A tyrosine on one of the target's strands lies at the heart of this binding site, with an aromatic loop and a helix nearby. The target is a bacterial transcobalamin-like C-terminal domain-containing protein, and its partner is a helical minibinder of 64 residues. All structures and outcomes here are computed, and none has been checked by experiment.

Target sequence: MDLVTVQITGGPSTSVAWTQGMNVQQAMELAYVAINNSQQFTYALQYYGSYGYLVMMINETYDSFFSSSAPYWYWELLVNGQPSSLGIDSEILNPGDEVTFQFSQYSANLHSKSSLQVKFDNQLKRD

Starting binder: MIEEFIKALLEASKTLSDDELDKFGFDYARKNPELFEEEIHDGDKGHEMIEIIIELLELVKAYR

Predicted structure:
């Protein structure tokens, strides 16, 4: 039987059956059913339209998009230890993959989009 | 268009504290995700939307 692992840093870890085409969201749903204990594993998702689903909350810890305050924190998706920027409904899994959610802090220096800076500066000139 | 979001942040920044501006910015973006379409090319990068919101909030706060 092919398996994938769903683990929460500082929380539960469980393995679920893998099927071809499975994404992270489906693996989380199977993990929720397999654990069968809302005191050990609960989660909530936020839908962002074409940008997909993001994990808003795991085990009553809410991300900063919900709390709207600095410093900013989020549920970071890691696949085999590598950060993923994909929505959980778009990240496709292979047999043996390890999915990790880690509550991580956004860094103020992560952005380097020069086009965004140009658009910001242009808006200042118009106002 | 992302320019509309920038304009909204700049206008709100005239009267809102840093914490109030954060709440405004995240609420506005949540209600208007289509404004980010030109900045997010793959459509599946929700974390990129959040990063853009944070970058623009920091730019507005540094400007004022």
């Amino acid at each position: 039987m092919d398996l994938v692992t769903v683990q929460i840093t500082g929380g539960p870890s469980t393995s679920v059956a893998w099927t071809q085409g499975m994404n992270v969201q489906q693996a989380m749903e199977l993990a929720y059913v397999a654990i069968n204990n809302s005191q050990q594993f609960t989660y909530a998702l936020q839908y962002y339209g074409s940008y997909g689903y993001l994990v808003m909350m795991i085990n009553e810890t809410y991300d900063s998009f919900f709390s709207s305050s600095a410093p900013y924190w989020y549920w970071e998706l890691l696949v085999n230890g590598q950060p993923s920027s994909l929505g959980i409904d778009s990240e496709i899994l292979n047999p043996g993959d390890e999915v990790t959610f880690q509550f991580s802090q956004y860094s103020a220096n992560l952005h380097s989009k020069s086009s965004l800076q140009v658009k910001f500066d242009n808006q200042l000139k118009r106002d | 268009m992302i320019e509309e979001f920038i304009k909204a942040l700049l206008e709100a920044s005239k009267t809102l504290s840093d914490d109030e501006l954060d709440k405004f910015g995240f609420d506005y973006a949540r209600k208007n995700p289509e404004l980010f379409e030109e900045e997010i090319h793959d459509g599946d990068k929700g974390h990129e939307m959040i990063e853009i919101i944070i970058e623009l909030l920091e730019l507005v706060k540094a400007y004022r």

The central tyrosine is target Y51, which meets the binder's third helix, the following loop and the start of the fourth helix. Target F65 and Y72 meet the second and fourth helices, while the target helix carrying K119 and F120 mainly faces the first and fourth. Each mutant is made from the best binder so far, called the template, and compared with it.

With D22M and G46M, predicted affinity rises. In the second helix, M22 gives up the aspartate's hydrogen bond to target Y72 but lies against both that ring and F66. At the start of the fourth helix, M46 puts a side chain where there was none, reaching target Y48, Y51, G52, Y53 and L54. Its backbone bonds to target S85 instead of Y51 as the pose shifts. Either methionine could help by covering nonpolar surface, and this mutant becomes the template.

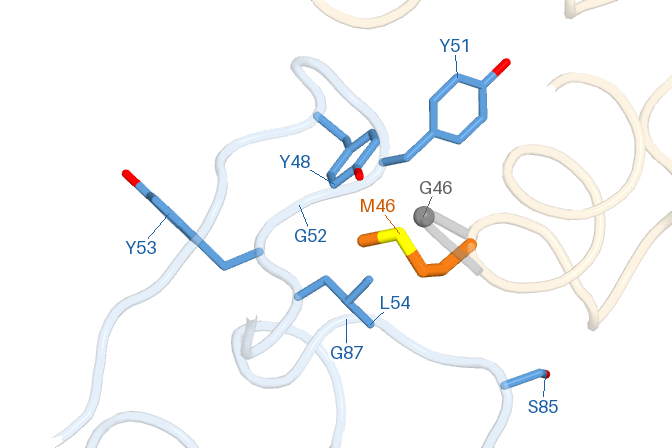
G46M, with the old residue in gray, the new side chain in orange and target residues, including Y48, Y51, L54 and S85, in blue. Each close-up shows one of several predicted models, with close polar atoms joined by dashes; the discussion ignores those that don't recur across predictions.

I2V with M46I leaves predicted affinity about level. Binder position 2 only grazes target K119 either way. I46 keeps the backbone bond to target S85 and most of the methionine's neighbors, exchanging G52 for L86, so a branched hydrophobic residue seems acceptable here. The template stays.

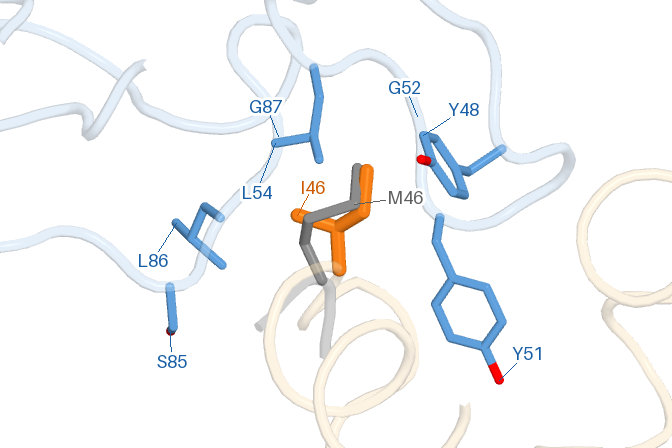
M46I among target Y48, Y51, L54, S85 and L86.

The pair I40V and E51Q also makes little difference to predicted affinity and is not kept. The smaller V40 still rests on target Y51. Binder Q51, in the fourth helix, retains the glutamate's hydrogen bonds to target Y106 and N109, which evidently need no negative charge.

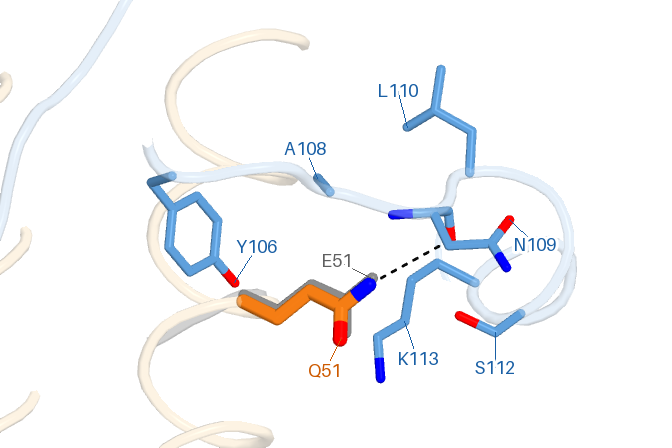
E51Q near target Y106, A108 and N109.

K45P and M46P together lower predicted affinity. In the binder's loop, position 45 moves from target Y51 to S85. P46 loses contact with target Y48, G52 and Y53, along with the backbone bond to S85. Proline's short reach and missing amide hydrogen could account for this, though the two mutations are not separated.

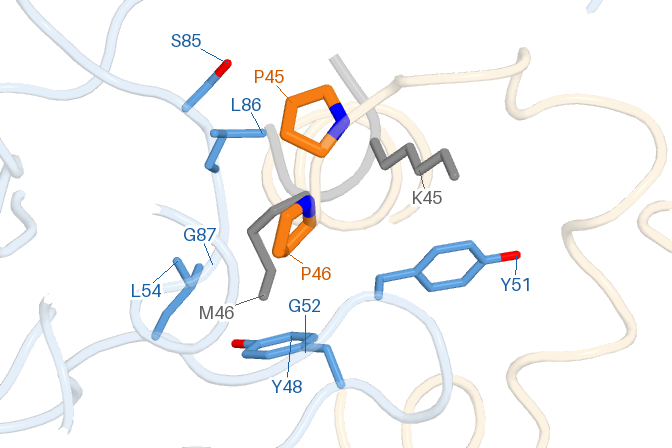
M46P and K45P beside target Y51, L54, S85 and L86.

D44P comes next, and predicted affinity rises. This loop residue trades a hydrogen bond with target S85 for packing against S50 and Y51. Proline may suit the spot because it stiffens the loop and offers a nonpolar ring to the tyrosine. The mutation joins the template.

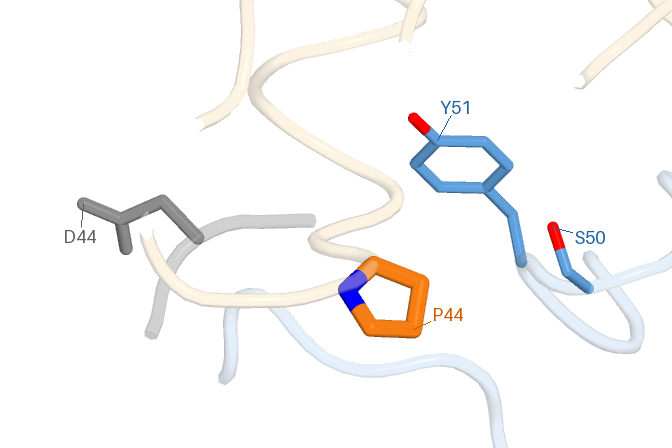
D44P beside target S50 and Y51, with the old binder laid onto the new pose.

Predicted affinity falls with the reversion M22D. The aspartate regains its hydrogen bond to target Y72 but leaves F65 and F66, and binder K23 and F26 also lose touch with F66. Made alone, this mutation suggests that covering the aromatic patch is worth more than the polar bond. M22 stays.

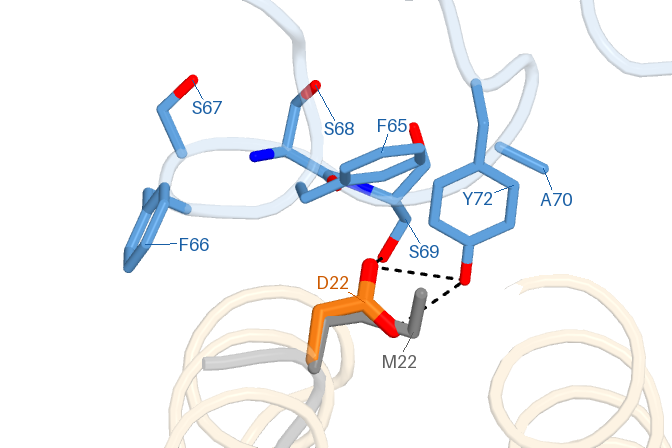
M22D facing target F65, F66 and Y72.

Combining E39V, I54A and V60M makes predicted affinity fall steeply. V39, in the third helix, cannot form the salt bridge to target K119. In the fourth helix, A54 keeps target Y106 but no longer reaches F65 or Y72, while M60 touches F120 as valine did. A gap among the aromatic rings is a plausible cause, but the blame cannot be assigned to one mutation.

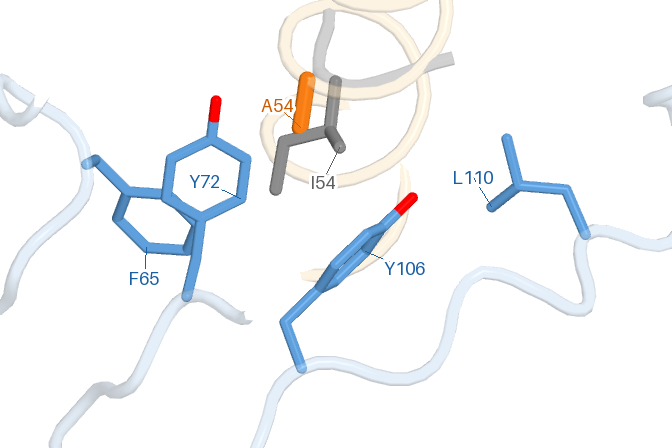
I54A with target F65, Y72 and Y106.

L10F plus E58S holds predicted affinity roughly steady, so the template is unchanged. In the first helix, F10 meets target F120, Q123 and L124, just as leucine does. S58, in the fourth, loses the hydrogen bond to target Y72, which appears dispensable in this combination.

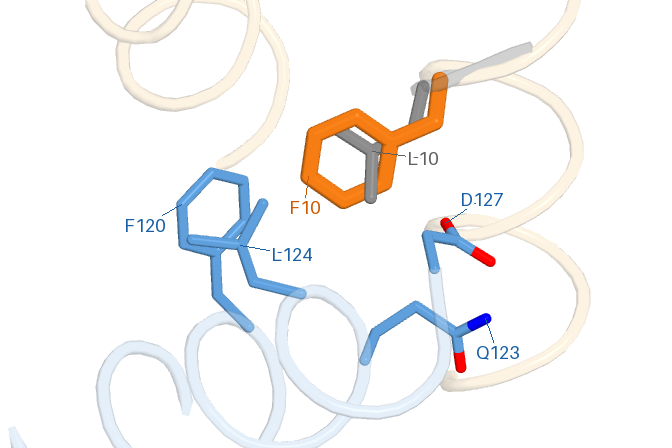
L10F against target F120, Q123 and L124.

For K14R, F26T and L59V, the result is a large fall in predicted affinity. R14 merely brushes target D127. T26, in the second helix, hardly reaches target F65 and F66, where phenylalanine packed, and V59 keeps target F120 but loses Q117. Shrinking these hydrophobic side chains probably leaves both patches poorly covered, although their shares are unknown.

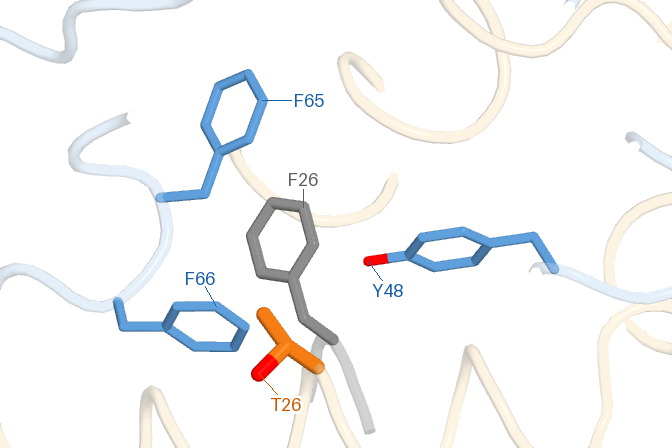
F26T near target Y48, F65 and F66.

When M22D, P44D and K45P are combined, predicted affinity falls. The pose shifts, and D22 is left with only a faint contact to target S68. D44 leaves target S50 and Y51 for Y74, close to the like charge of E76, while P45 rests on Y51 and S85. Two earlier gains are undone here, so the result says little about P45.

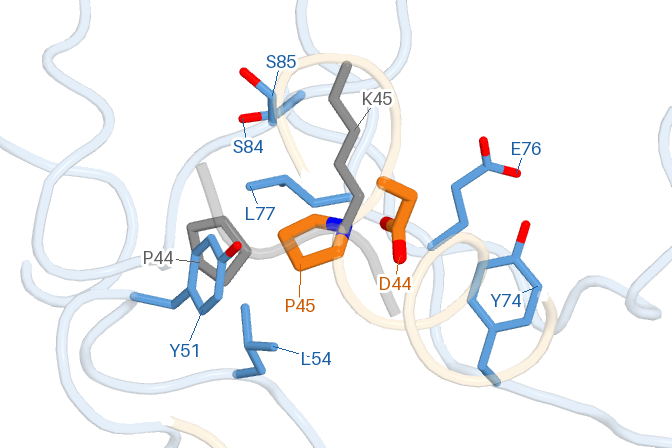
P44D and K45P near target Y51, Y74, E76 and S85, with the old binder laid onto the new pose.

E3Y, H47K and L59M raise predicted affinity. In the first helix, Y3 packs against target K119 and Q123, which glutamate only skimmed. K47, early in the fourth helix, gives up target Y106 but forms a salt bridge with E76 and keeps the backbone bond to S85. M59 adds target L116 to its contacts with Q117 and F120. Charge pairing and fuller packing may both contribute, and all three mutations enter the template.

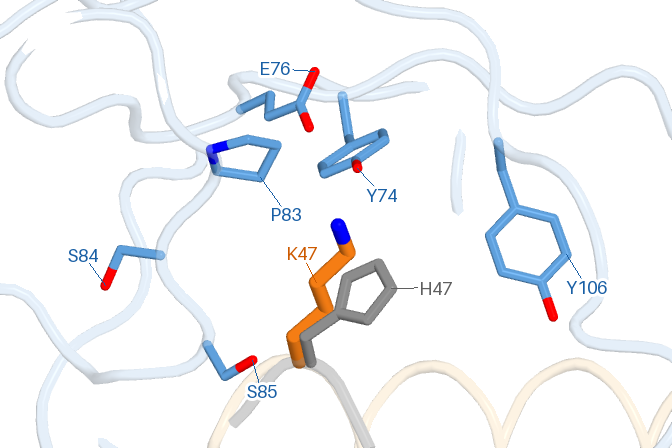
H47K with target Y74, E76, S85 and Y106.

E58H on its own sends predicted affinity sharply down. The glutamate lay against target Y72 and hydrogen-bonded to it, whereas histidine makes no lasting contact and the binder takes a different pose. Since serine was tolerated in an earlier mutant, the lost bond is unlikely to be the whole explanation. The ring may fit badly, but the contacts do not show why.

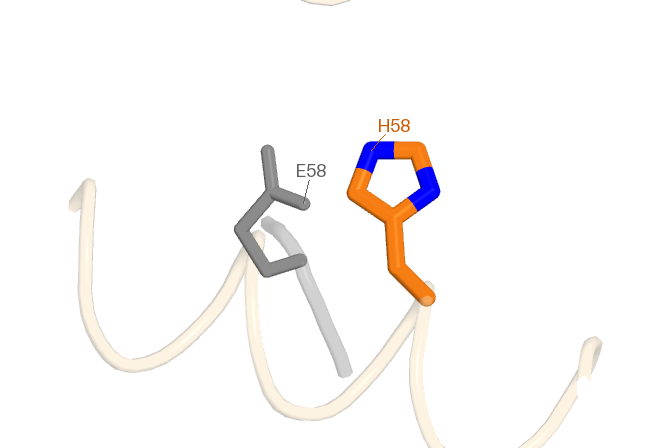
E58H, with the old binder laid onto the new pose and no target residue close enough to be drawn.

A large fall in predicted affinity also follows M22Y. The tyrosine touches target F66, S67 and S68 and hydrogen-bonds to Y72, but loses F65. Binder E58 no longer packs on that target tyrosine, and binder K61 loses its bond to it. Taken with the aspartate result, this suggests that position 22 needs a flexible nonpolar side chain more than a hydrogen bond.

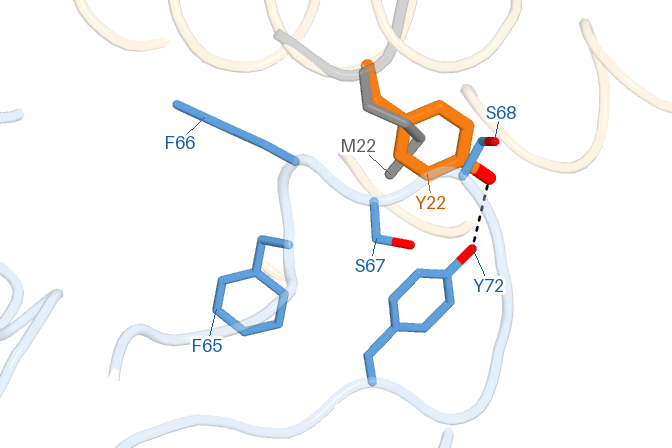
M22Y among target F65, F66, S67, S68 and Y72.

Reverting three positions with Y3E, M22D and K47H brings predicted affinity down. E3 has little contact with target K119 and Q123, and D22 again abandons F65 and F66. H47 reaches target Y74 and Y106 but loses the salt bridge to E76. Because M22D was costly by itself, this mutant cannot establish the value of Y3 or K47.

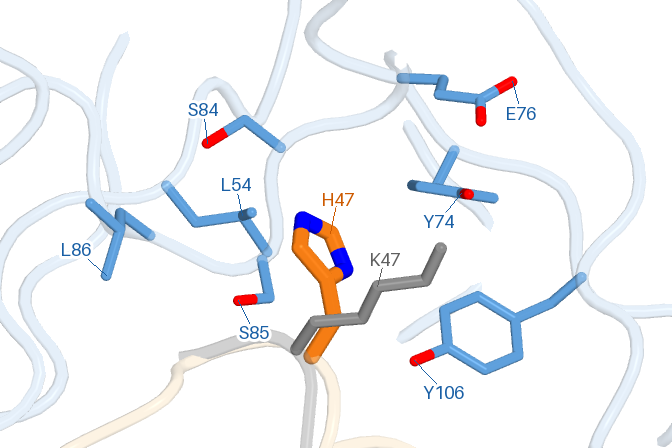
K47H beside target Y74, E76, S85 and Y106.

Predicted affinity falls with L10H, E39Y and E58M. The more polar H10 keeps target L124 but loses F120. Y39 lies against target K119 without a salt bridge, and M58 has only a glancing contact with Y72. Any of these losses could contribute, and the template stands.

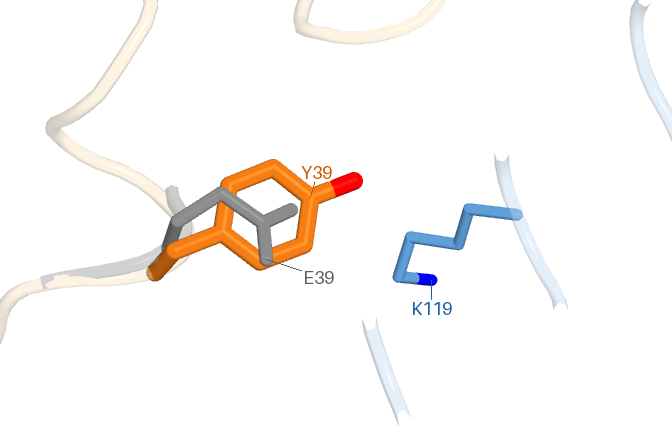
E39Y next to target K119.

E39Q and E51V leave predicted affinity essentially unchanged and are not carried forward. Q39 still packs on target K119 without the salt bridge, so that charge pair does not seem essential. Binder V51 trades packing on target Y106 for light contacts with Y106, A108, S112 and L116, suggesting a tolerant position.

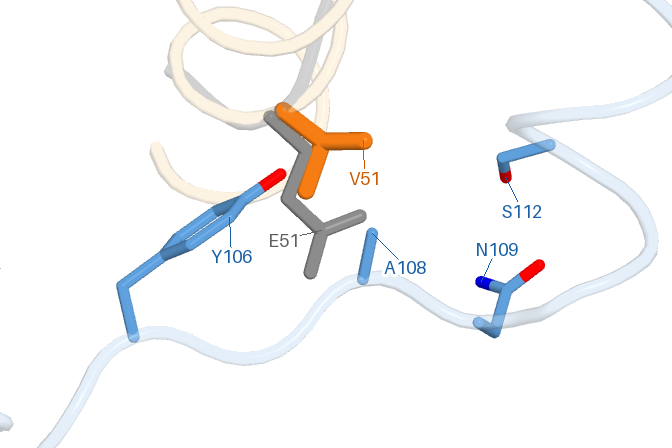
E51V near target Y106, A108 and S112.

With E37D and E51Q, predicted affinity rises. In the third helix, E37 scarcely met target Y51, whereas the shorter D37 hydrogen-bonds to it through both side chain and backbone. Binder Q51 packs on target Y106 as glutamate did. Since E51Q was part of a neutral mutant earlier, D37 is the likelier source of the gain, though it is never tried alone. Both mutations are kept.

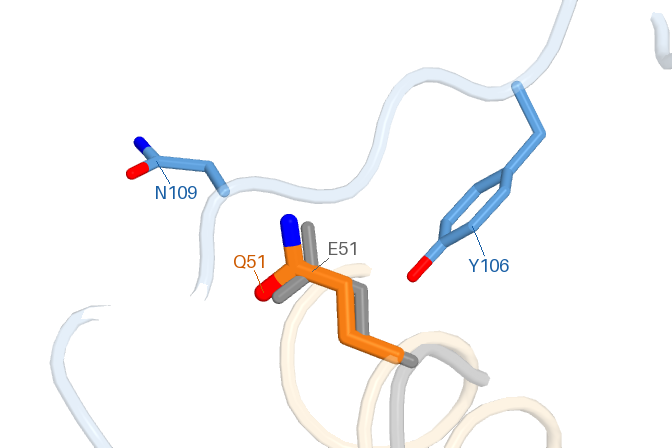
E51Q beside target Y106 and N109.

This mutant is the best design overall, carrying E3Y, D22M, E37D, D44P, G46M, H47K, E51Q and L59M. Its interface is modelled with confidence, and its predicted affinity is far above that of the starting binder.

Final binder: MIYEFIKALLEASKTLSDDELMKFGFDYARKNPELFDEEIHDGPKMKEMIQIIIELLEMVKAYR

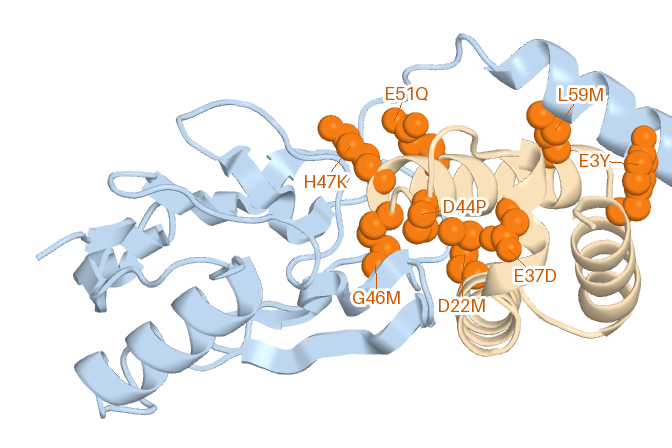
The whole final complex, with the target in pale blue, the binder in pale orange and side chains that differ from the start as orange spheres.

The predictions favor a binder that covers this target's exposed aromatic rings with well-fitted nonpolar side chains. Around target Y51, that means proline at binder position 44 and methionine or isoleucine at 46, with its backbone bonded to target S85, probably helped by aspartate at 37. Across target F65, F66 and Y72, they favor methionine at 22, with F26 and I54 retained. Along the target helix from L116 to L124, the preferred designs have leucine or phenylalanine at 10, methionine at 59 and tyrosine at 3, while lysine at 47 pairs with target E76. The single mutations give the firmest support, for M22, P44 and keeping E58, while the other preferences come from combinations.

Binder position 51 appears tolerant, as does glutamine at 39. The changes to avoid are aspartate or tyrosine at 22, histidine at 58 and, less certainly, proline at 46 or smaller side chains at 26, 54 and 59. On this surface, a new hydrogen bond is not predicted to make up for lost packing against the aromatic rings.